# Nanobody design against bacterial ribosomal protein bS18

The target is the bacterial small ribosomal subunit protein bS18.

Target sequence: MIRRRGRRKVCPFLADKDLAAQLDYKNPELLLRFITDRGRIVPRRISGVSAKYQRKLAVEIKRARAVALLPYASMGI

Starting nanobody: QLQLVESGGGLVQAGGSMRLSCAASRNIANLYVGWHRQAPGKQRELVAKIYGDVTDYADSVKGRFTISRDNTKNTVYLQMNSLKVEDTAVYYCAAASMSEKKIYWGQGTQVTVSS

In silico complex, binder last:
């Protein structure tokens, strides 16, 4: 499948401050939206997440994996 | 909606064994399923999780607890051996649906390990 680069996506956390406030390891359902079914973090080119929030996503997902039911990449195989 | 119902908890002496069951209201073959526990005054922690044939455990229970599942019964199990007083907690079954991006929780079952 060839993926075309379309209209530039807006970072959901910049567009919605209430969503950004929920970006926390204690809210795993939000984090799941940014994890593939193979357990990898969704790339920025797909999600439109800013560099700042991509770094925060990575930190919060790492924390959540220790205390919540979130997939690791090896479990997705 | 997915409903999860835990059973099998109760009182057990230290060194004993207990098996918890988690019955799901629908097929769980493609779900990430796990057990969590929460002791009084502590945060809820992951104990064990399973997806397909792949399992993972918290360090504190490795070698003592075994997670398994029976997809024909839509049931996940936690076999707990060599129980310690510090294993005393409410145990929760949870299932994560990647397609729905949602985590479902059971109501919990109490496990009390007496010395």

All structures and binding effects described here are computed predictions, with no experimental measurement behind them.

## The surface around target L69 and P71

The first candidate makes the replacements V33R, G34I and K49G in the binder (numbered sequentially along the chain). V33 and G34, in CDR1, only graze target L69, while K49, in CDR2, lies against target L69, Y72 and M75 and hydrogen-bonds to the L70 backbone. Predicted affinity is compromised, so the starting design remains the parent sequence, the best so far and the basis for the next candidate. No reliable pose emerges, but glycine cannot supply the lysine's side-chain contacts, which may be part of the cost.

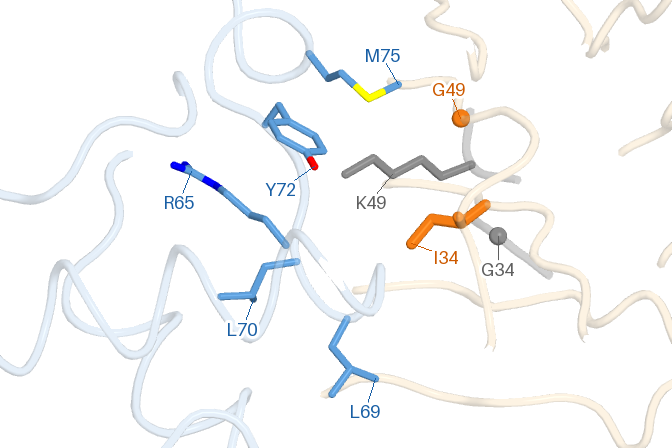
Binder K49G and G34I near target L69, L70, Y72 and M75, with old side chains gray, new ones orange and target residues blue. These views use one predicted model apiece and draw its polar contacts as dashes; the text goes by what most predictions agree on, which may be fewer bonds.

Next come Y32I, D56E and A94D. Binder Y32 hydrogen-bonds to the backbone of target D37 and rests on P71 and M75; binder D56 and A94 brush target Y72 and L69, respectively. The prediction is for much weaker binding than the parent sequence. The bound geometry is uncertain, though losing the tyrosine ring and putting a carboxylate beside a leucine are both plausible penalties.

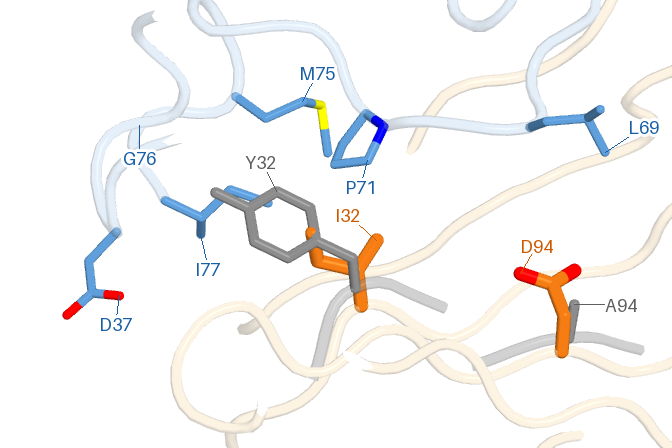
Binder Y32I and A94D with target D37, L69, P71 and M75.

D56Y, M98L and I103L reach further into CDR3. Binder D56 skims target Y72, and binder M98 sits among target L32, I35, D37 and P71. Binder I103 meets target P28, E29 and L32, its backbone hydrogen-bonding to E29. With these installed, the nanobody is expected to be an inferior binder. It cannot be placed with confidence; since both leucines preserve hydrophobicity, their shape or the added bulk at 56 may be responsible.

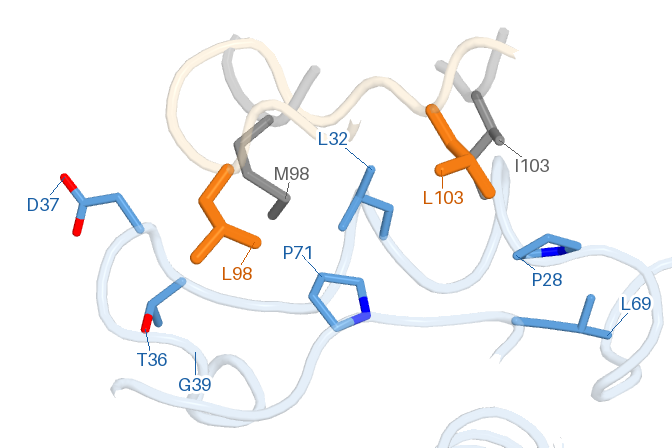
Binder M98L and I103L with target P28, L32, D37 and P71.

Another candidate combines Y51H, V54R and A96L. Binder Y51 and V54 both lean on target M75, and binder A96 on target L69. Computed against the parent sequence, the outcome is negative for binding. There is no dependable pose, but making both of these methionine partners more polar could weaken a hydrophobic contact.

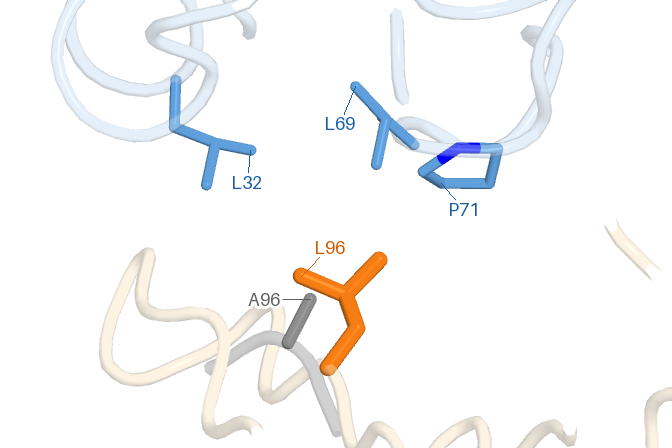
Binder A96L beside target L32, L69 and P71.

Y51N returns to the binder tyrosine on target M75, together with K102Q and I103R. Binder K102 lightly touches target E29 and L32, while binder I103 sits against both and P28. Once these replacements are made, the modelled interaction is undermined. The new contacts are unresolved; trading an aromatic and an aliphatic side chain for polar ones may sacrifice packing.

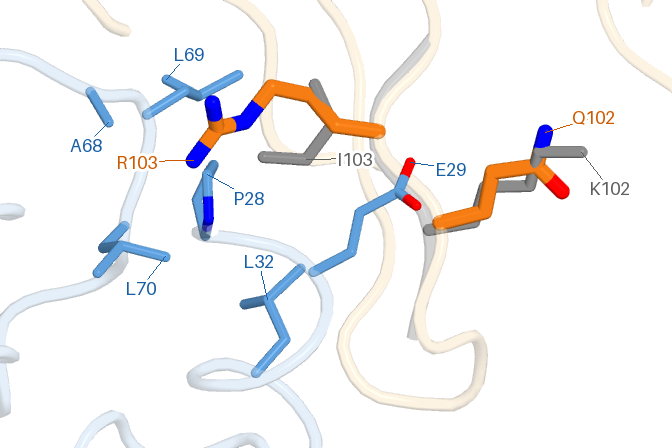
Binder I103R and K102Q, laid onto the parent sequence's pose, near target P28, E29 and L32.

V54R and A96L now appear with L31Y. Binder L31 has no persistent target contact, while V54 and A96 touch target M75 and L69, respectively. With this combination, predicted affinity stays about where it was, and the parent sequence is kept. Binder R54 still meets target M75, and binder L96 reaches target L32, L69, L70 and P71. However, binder K49 loses target L70 and Y72, and binder M98 loses target I35, so gains and losses may cancel. The comparison suggests that Y51H hurt the earlier candidate, unless L31Y compensates here.

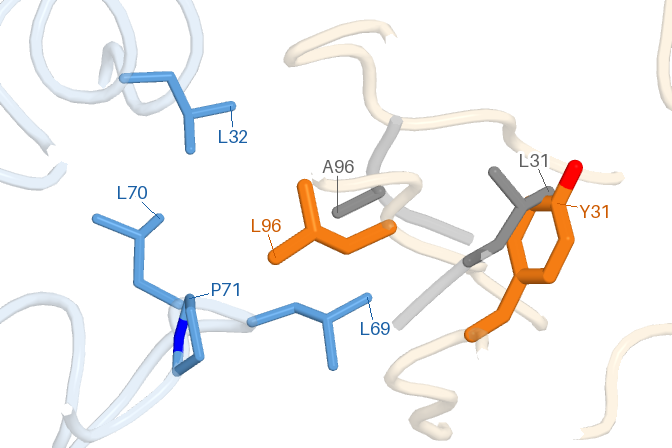
Binder A96L and L31Y with target L32, L69, L70 and P71.

## The flanks at target M75 and E29

K49V, Y51G and K102H come together. Binder K49 engages target L69, L70, Y72 and M75, binder Y51 shares M75, and binder K102 grazes target E29 and L32. Predicted affinity is severely compromised. No trustworthy pose results, but shortening both CDR2 side chains would plausibly strip away much of that loop's contact surface, and the histidine may add its own cost.

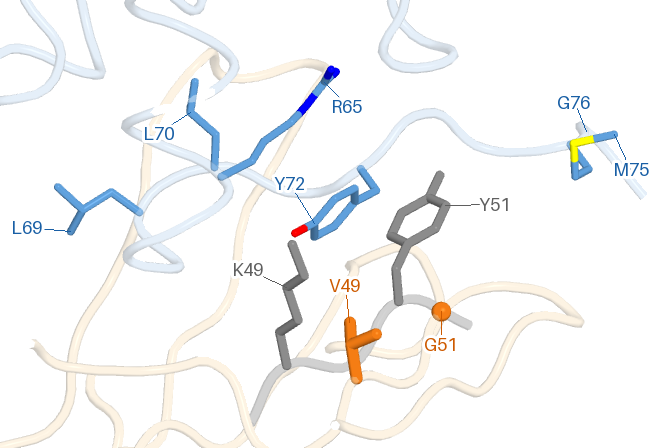
Binder K49V and Y51G near target L69, L70, Y72 and M75.

I103F alone puts a ring in place of the binder isoleucine that meets target P28, E29 and L32. The computed call is weakened binding relative to the parent sequence. The ring's placement is uncertain, but it may be too bulky for a position whose backbone comes close enough to hydrogen-bond to target E29.

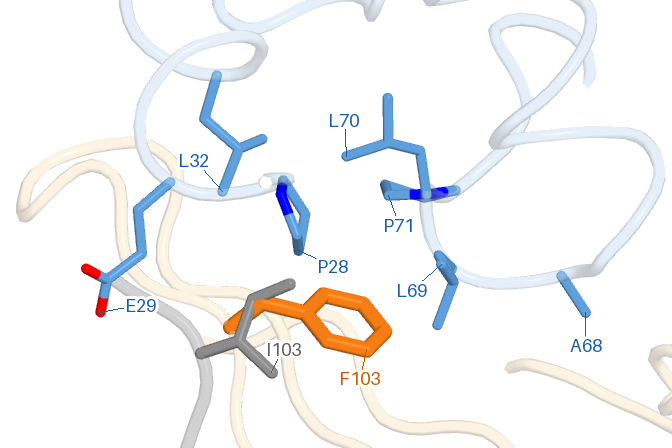
Binder I103F with target P28, E29, L32 and L69.

I50E introduces a charge where the binder makes only glancing contact with target M75. With it installed, the nanobody is predicted to be a roughly equivalent binder, and the replacement is not carried forward. The glutamate finds no steady partner on the target. Binder D56 gains a hydrogen bond to target Y72 while binder Y32 and V54 let go of target M75, perhaps an even trade.

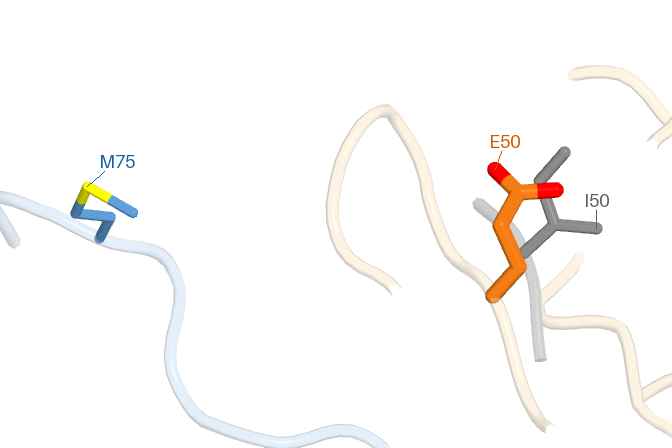
Binder I50E beside target M75.

The next candidate carries A29I, L31N and V54S. Of the original binder residues, only V54 has a steady contact, with target M75. Set against the parent sequence, the computed result is unfavorable. The pose is unsettled; serine may offer the methionine too little nonpolar surface, or the other replacements may reshape CDR1.

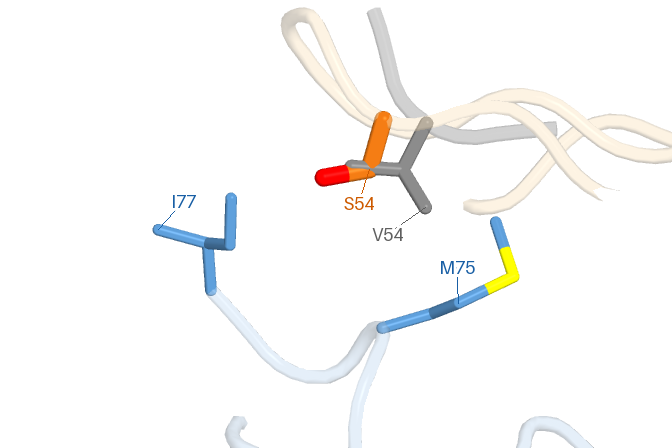
Binder V54S near target M75 and I77.

Y32W, I50V and K101S span the binding loops. Binder Y32 contacts target D37, P71 and M75, and binder I50 brushes M75. Binder K101 hydrogen-bonds to the backbone of target L32 and I35 and lies along L32 and R33. Once these changes are made, the predicted interaction is weakened. No clear pose is available, but serine is probably too short to reproduce the lysine's bonds, and tryptophan may not fit where tyrosine did.

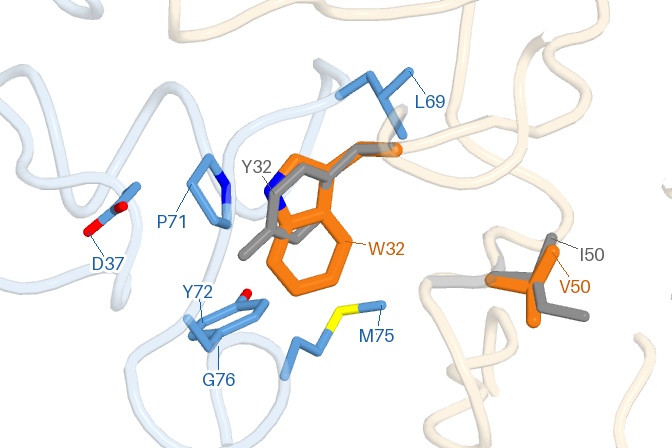
Binder Y32W and I50V, laid onto the parent sequence's pose, with target D37, P71 and M75.

K102S by itself shortens the binder lysine that skims target E29 and L32. With this replacement, affinity is expected to decrease. The variant has no reliable pose, and such faint original contacts do not explain the loss. Longer-range attraction to target E29 or an effect on loop shape is possible.

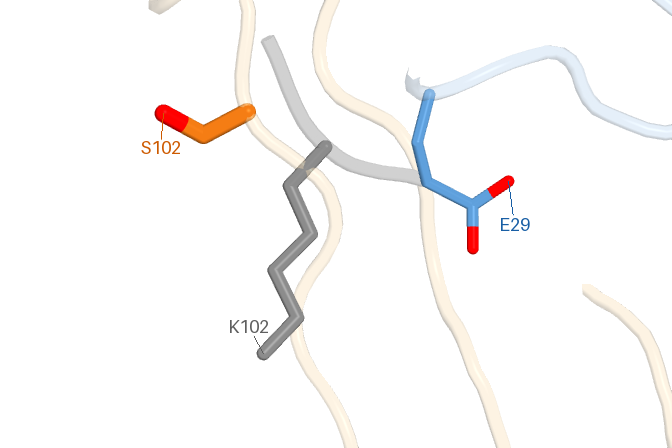
Binder K102S beside target E29.

## CDR3 against target L32 and L69

Still on the starting design, A94L, A96I and I103V redistribute bulk within CDR3. Binder A94 grazes target L69 and binder A96 rests on it, while binder I103 meets target P28, E29 and L32. Predicted affinity is greatly improved, and this candidate becomes the parent sequence.

The pose shifts. Binder L94 brushes target A68, binder I96 lies against target L32, and binder V103 keeps target P28 and E29, including the backbone hydrogen bond. Binder Y32 leaves target M75 and bonds to the A68 backbone, while binder framework residues L46 and W105 settle on target A68 and L69. Binder K49 gives up target L69 and L70. The reshaped hydrophobic surface seems to seat the nanobody better, though this candidate alone cannot apportion the credit.

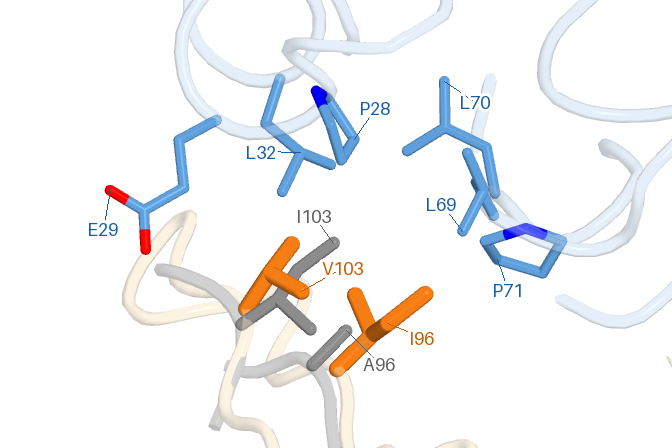
Binder I103V and A96I with target P28, E29, L32 and L69.

In this new parent sequence, M98F replaces the binder methionine lying against target L32 and P71. The prediction is for sharply weakened binding. No convincing pose is found; a flexible, unbranched methionine can probably follow a contour that a rigid ring cannot.

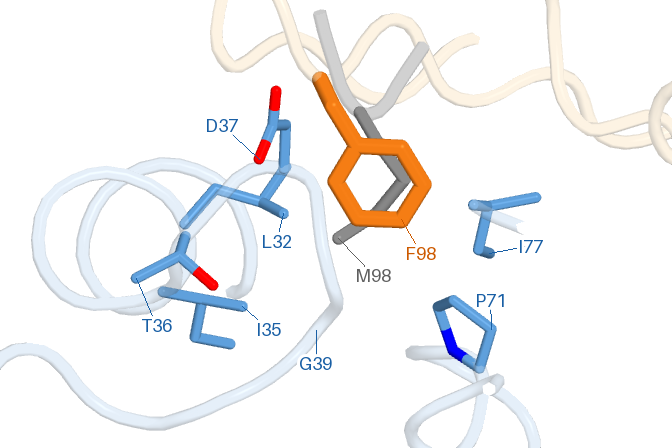
Binder M98F among target L32, I35, D37 and P71.

V103I restores the original isoleucine where the binder valine touches target P28 and E29. With it back in place, the modelled nanobody is a poorer binder, so valine stays. Isoleucine keeps those contacts and regains target L32, while binder Y32 adds packing against target A68 and binder K101 a hydrogen bond to the target T36 backbone. These gains do not explain the decline. The reversal does isolate a preference for valine in this setting, perhaps because space is tight.

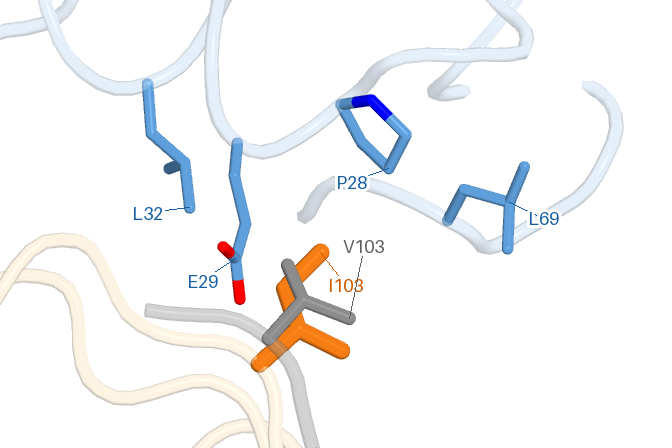
Binder V103I with target P28, E29, L32 and L69.

K102L puts a hydrophobic side chain in place of the binder lysine, which still only grazes target E29 and L32. Computed against the parent sequence, the outcome is strongly negative. Leucine's contacts cannot be assigned, but like serine it removes a positive charge near the target glutamate, a possible common cause.

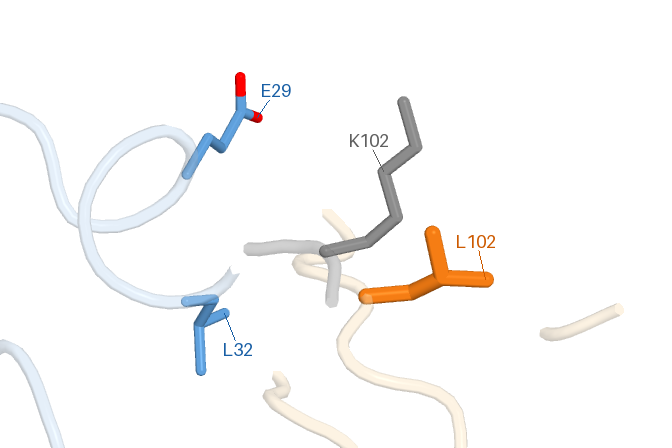
Binder K102L near target E29 and L32.

K102H tries histidine at the same binder position, on the edge of target E29 and L32. Once it is made, the predicted interaction is badly undermined, again without a dependable pose. Histidine is shorter than lysine and mostly uncharged at neutral pH, so this too fits a need for charge or reach.

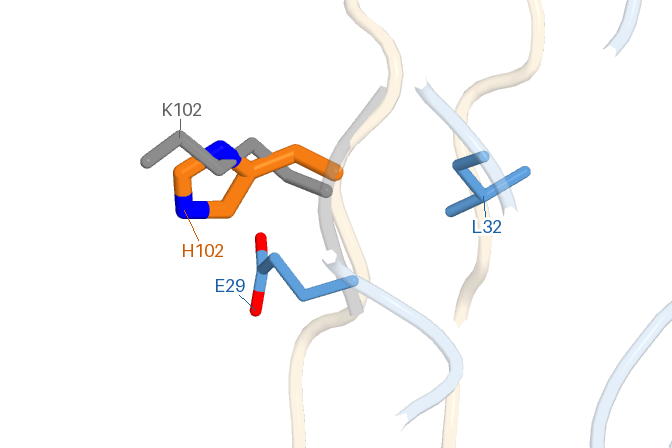
Binder K102H near target E29 and L32.

K49G, K101L and K102P each remove a binder lysine. K49 now only brushes target Y72, and K102 skims target E29 and L32. K101 lies on target L32, hydrogen-bonds to the I35 backbone and forms a salt bridge with D37. With all three replaced, affinity is expected to fall steeply. The geometry is unresolved, but leucine cannot form that salt bridge and proline may distort the loop.

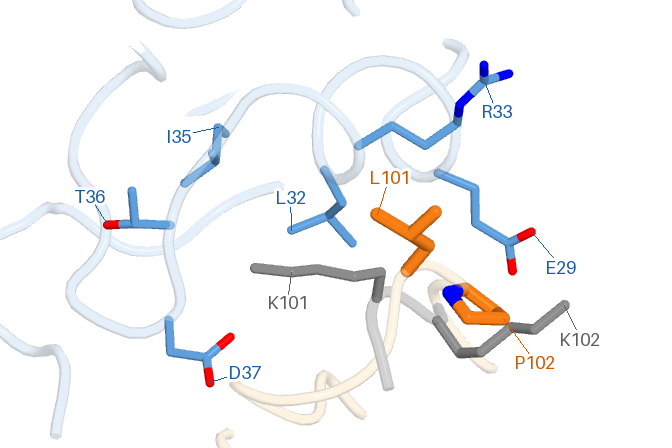
Binder K101L and K102P, laid onto the parent sequence's pose, with target E29, L32, I35 and D37.

I96V trims a carbon from the binder isoleucine resting on target L32. Predicted affinity is greatly improved, and the replacement is kept. Valine itself only lightly touches target L32, L69, L70 and P71, but binder Y32 now presses against target A68 and L70, and binder L94 against target L69. The smaller side chain probably lets its neighbors close onto the target.

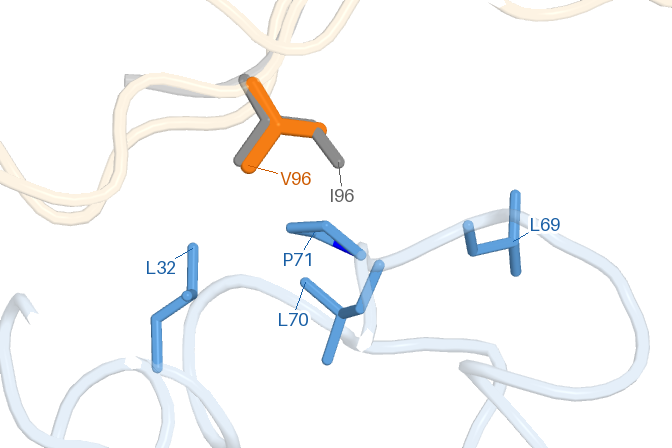
Binder I96V among target L32, L69, L70 and P71.

## The whole interface

The best design carries A94L, A96V and I103V and is predicted to bind far better than the starting nanobody, with a confidently modelled interface.

Final sequence: QLQLVESGGGLVQAGGSMRLSCAASRNIANLYVGWHRQAPGKQRELVAKIYGDVTDYADSVKGRFTISRDNTKNTVYLQMNSLKVEDTAVYYCLAVSMSEKKVYWGQGTQVTVSS

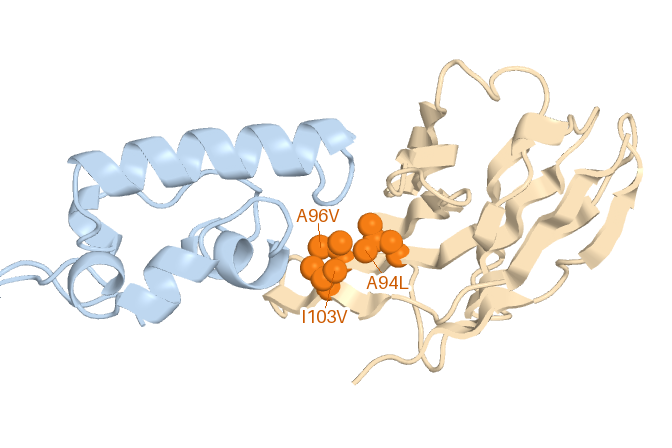
The final complex, with the target pale blue, the binder pale orange and side chains that differ from the start as orange spheres.

The predictions favor a hydrophobic CDR3 surface with closely matched side-chain sizes. On the binder, that means leucine at 94 against target L69, a compact valine at 96, flexible methionine at 98 against target L32 and P71, and valine at 103 against target P28 and E29, its backbone bonded to E29. Valine outperforms isoleucine at both 96 and 103 in direct comparisons, whereas L94 is never tested alone.

Around that center, the favored design has polar side chains able to reach the target backbone. Binder Y32 and H36 hydrogen-bond to target A68, and binder K101 bonds to target I35 and T36 while pairing with D37. Binder L46 and W105 cover target A68 and L69, and binder K49, Y51 and V54 gather on target I77, with Y51 also on target P71. These roles rest on the modelled structure and, for some, on combined replacements.

The predictions argue against phenylalanine at binder 98 or 103, and against replacing binder K102, slight though its contacts are. Combinations that remove binder Y32, K49, Y51 or K101 also fare poorly. Extra bulk and extra contacts are unreliable guides here, and the computed preference is for side chains small enough to let the surrounding interface close.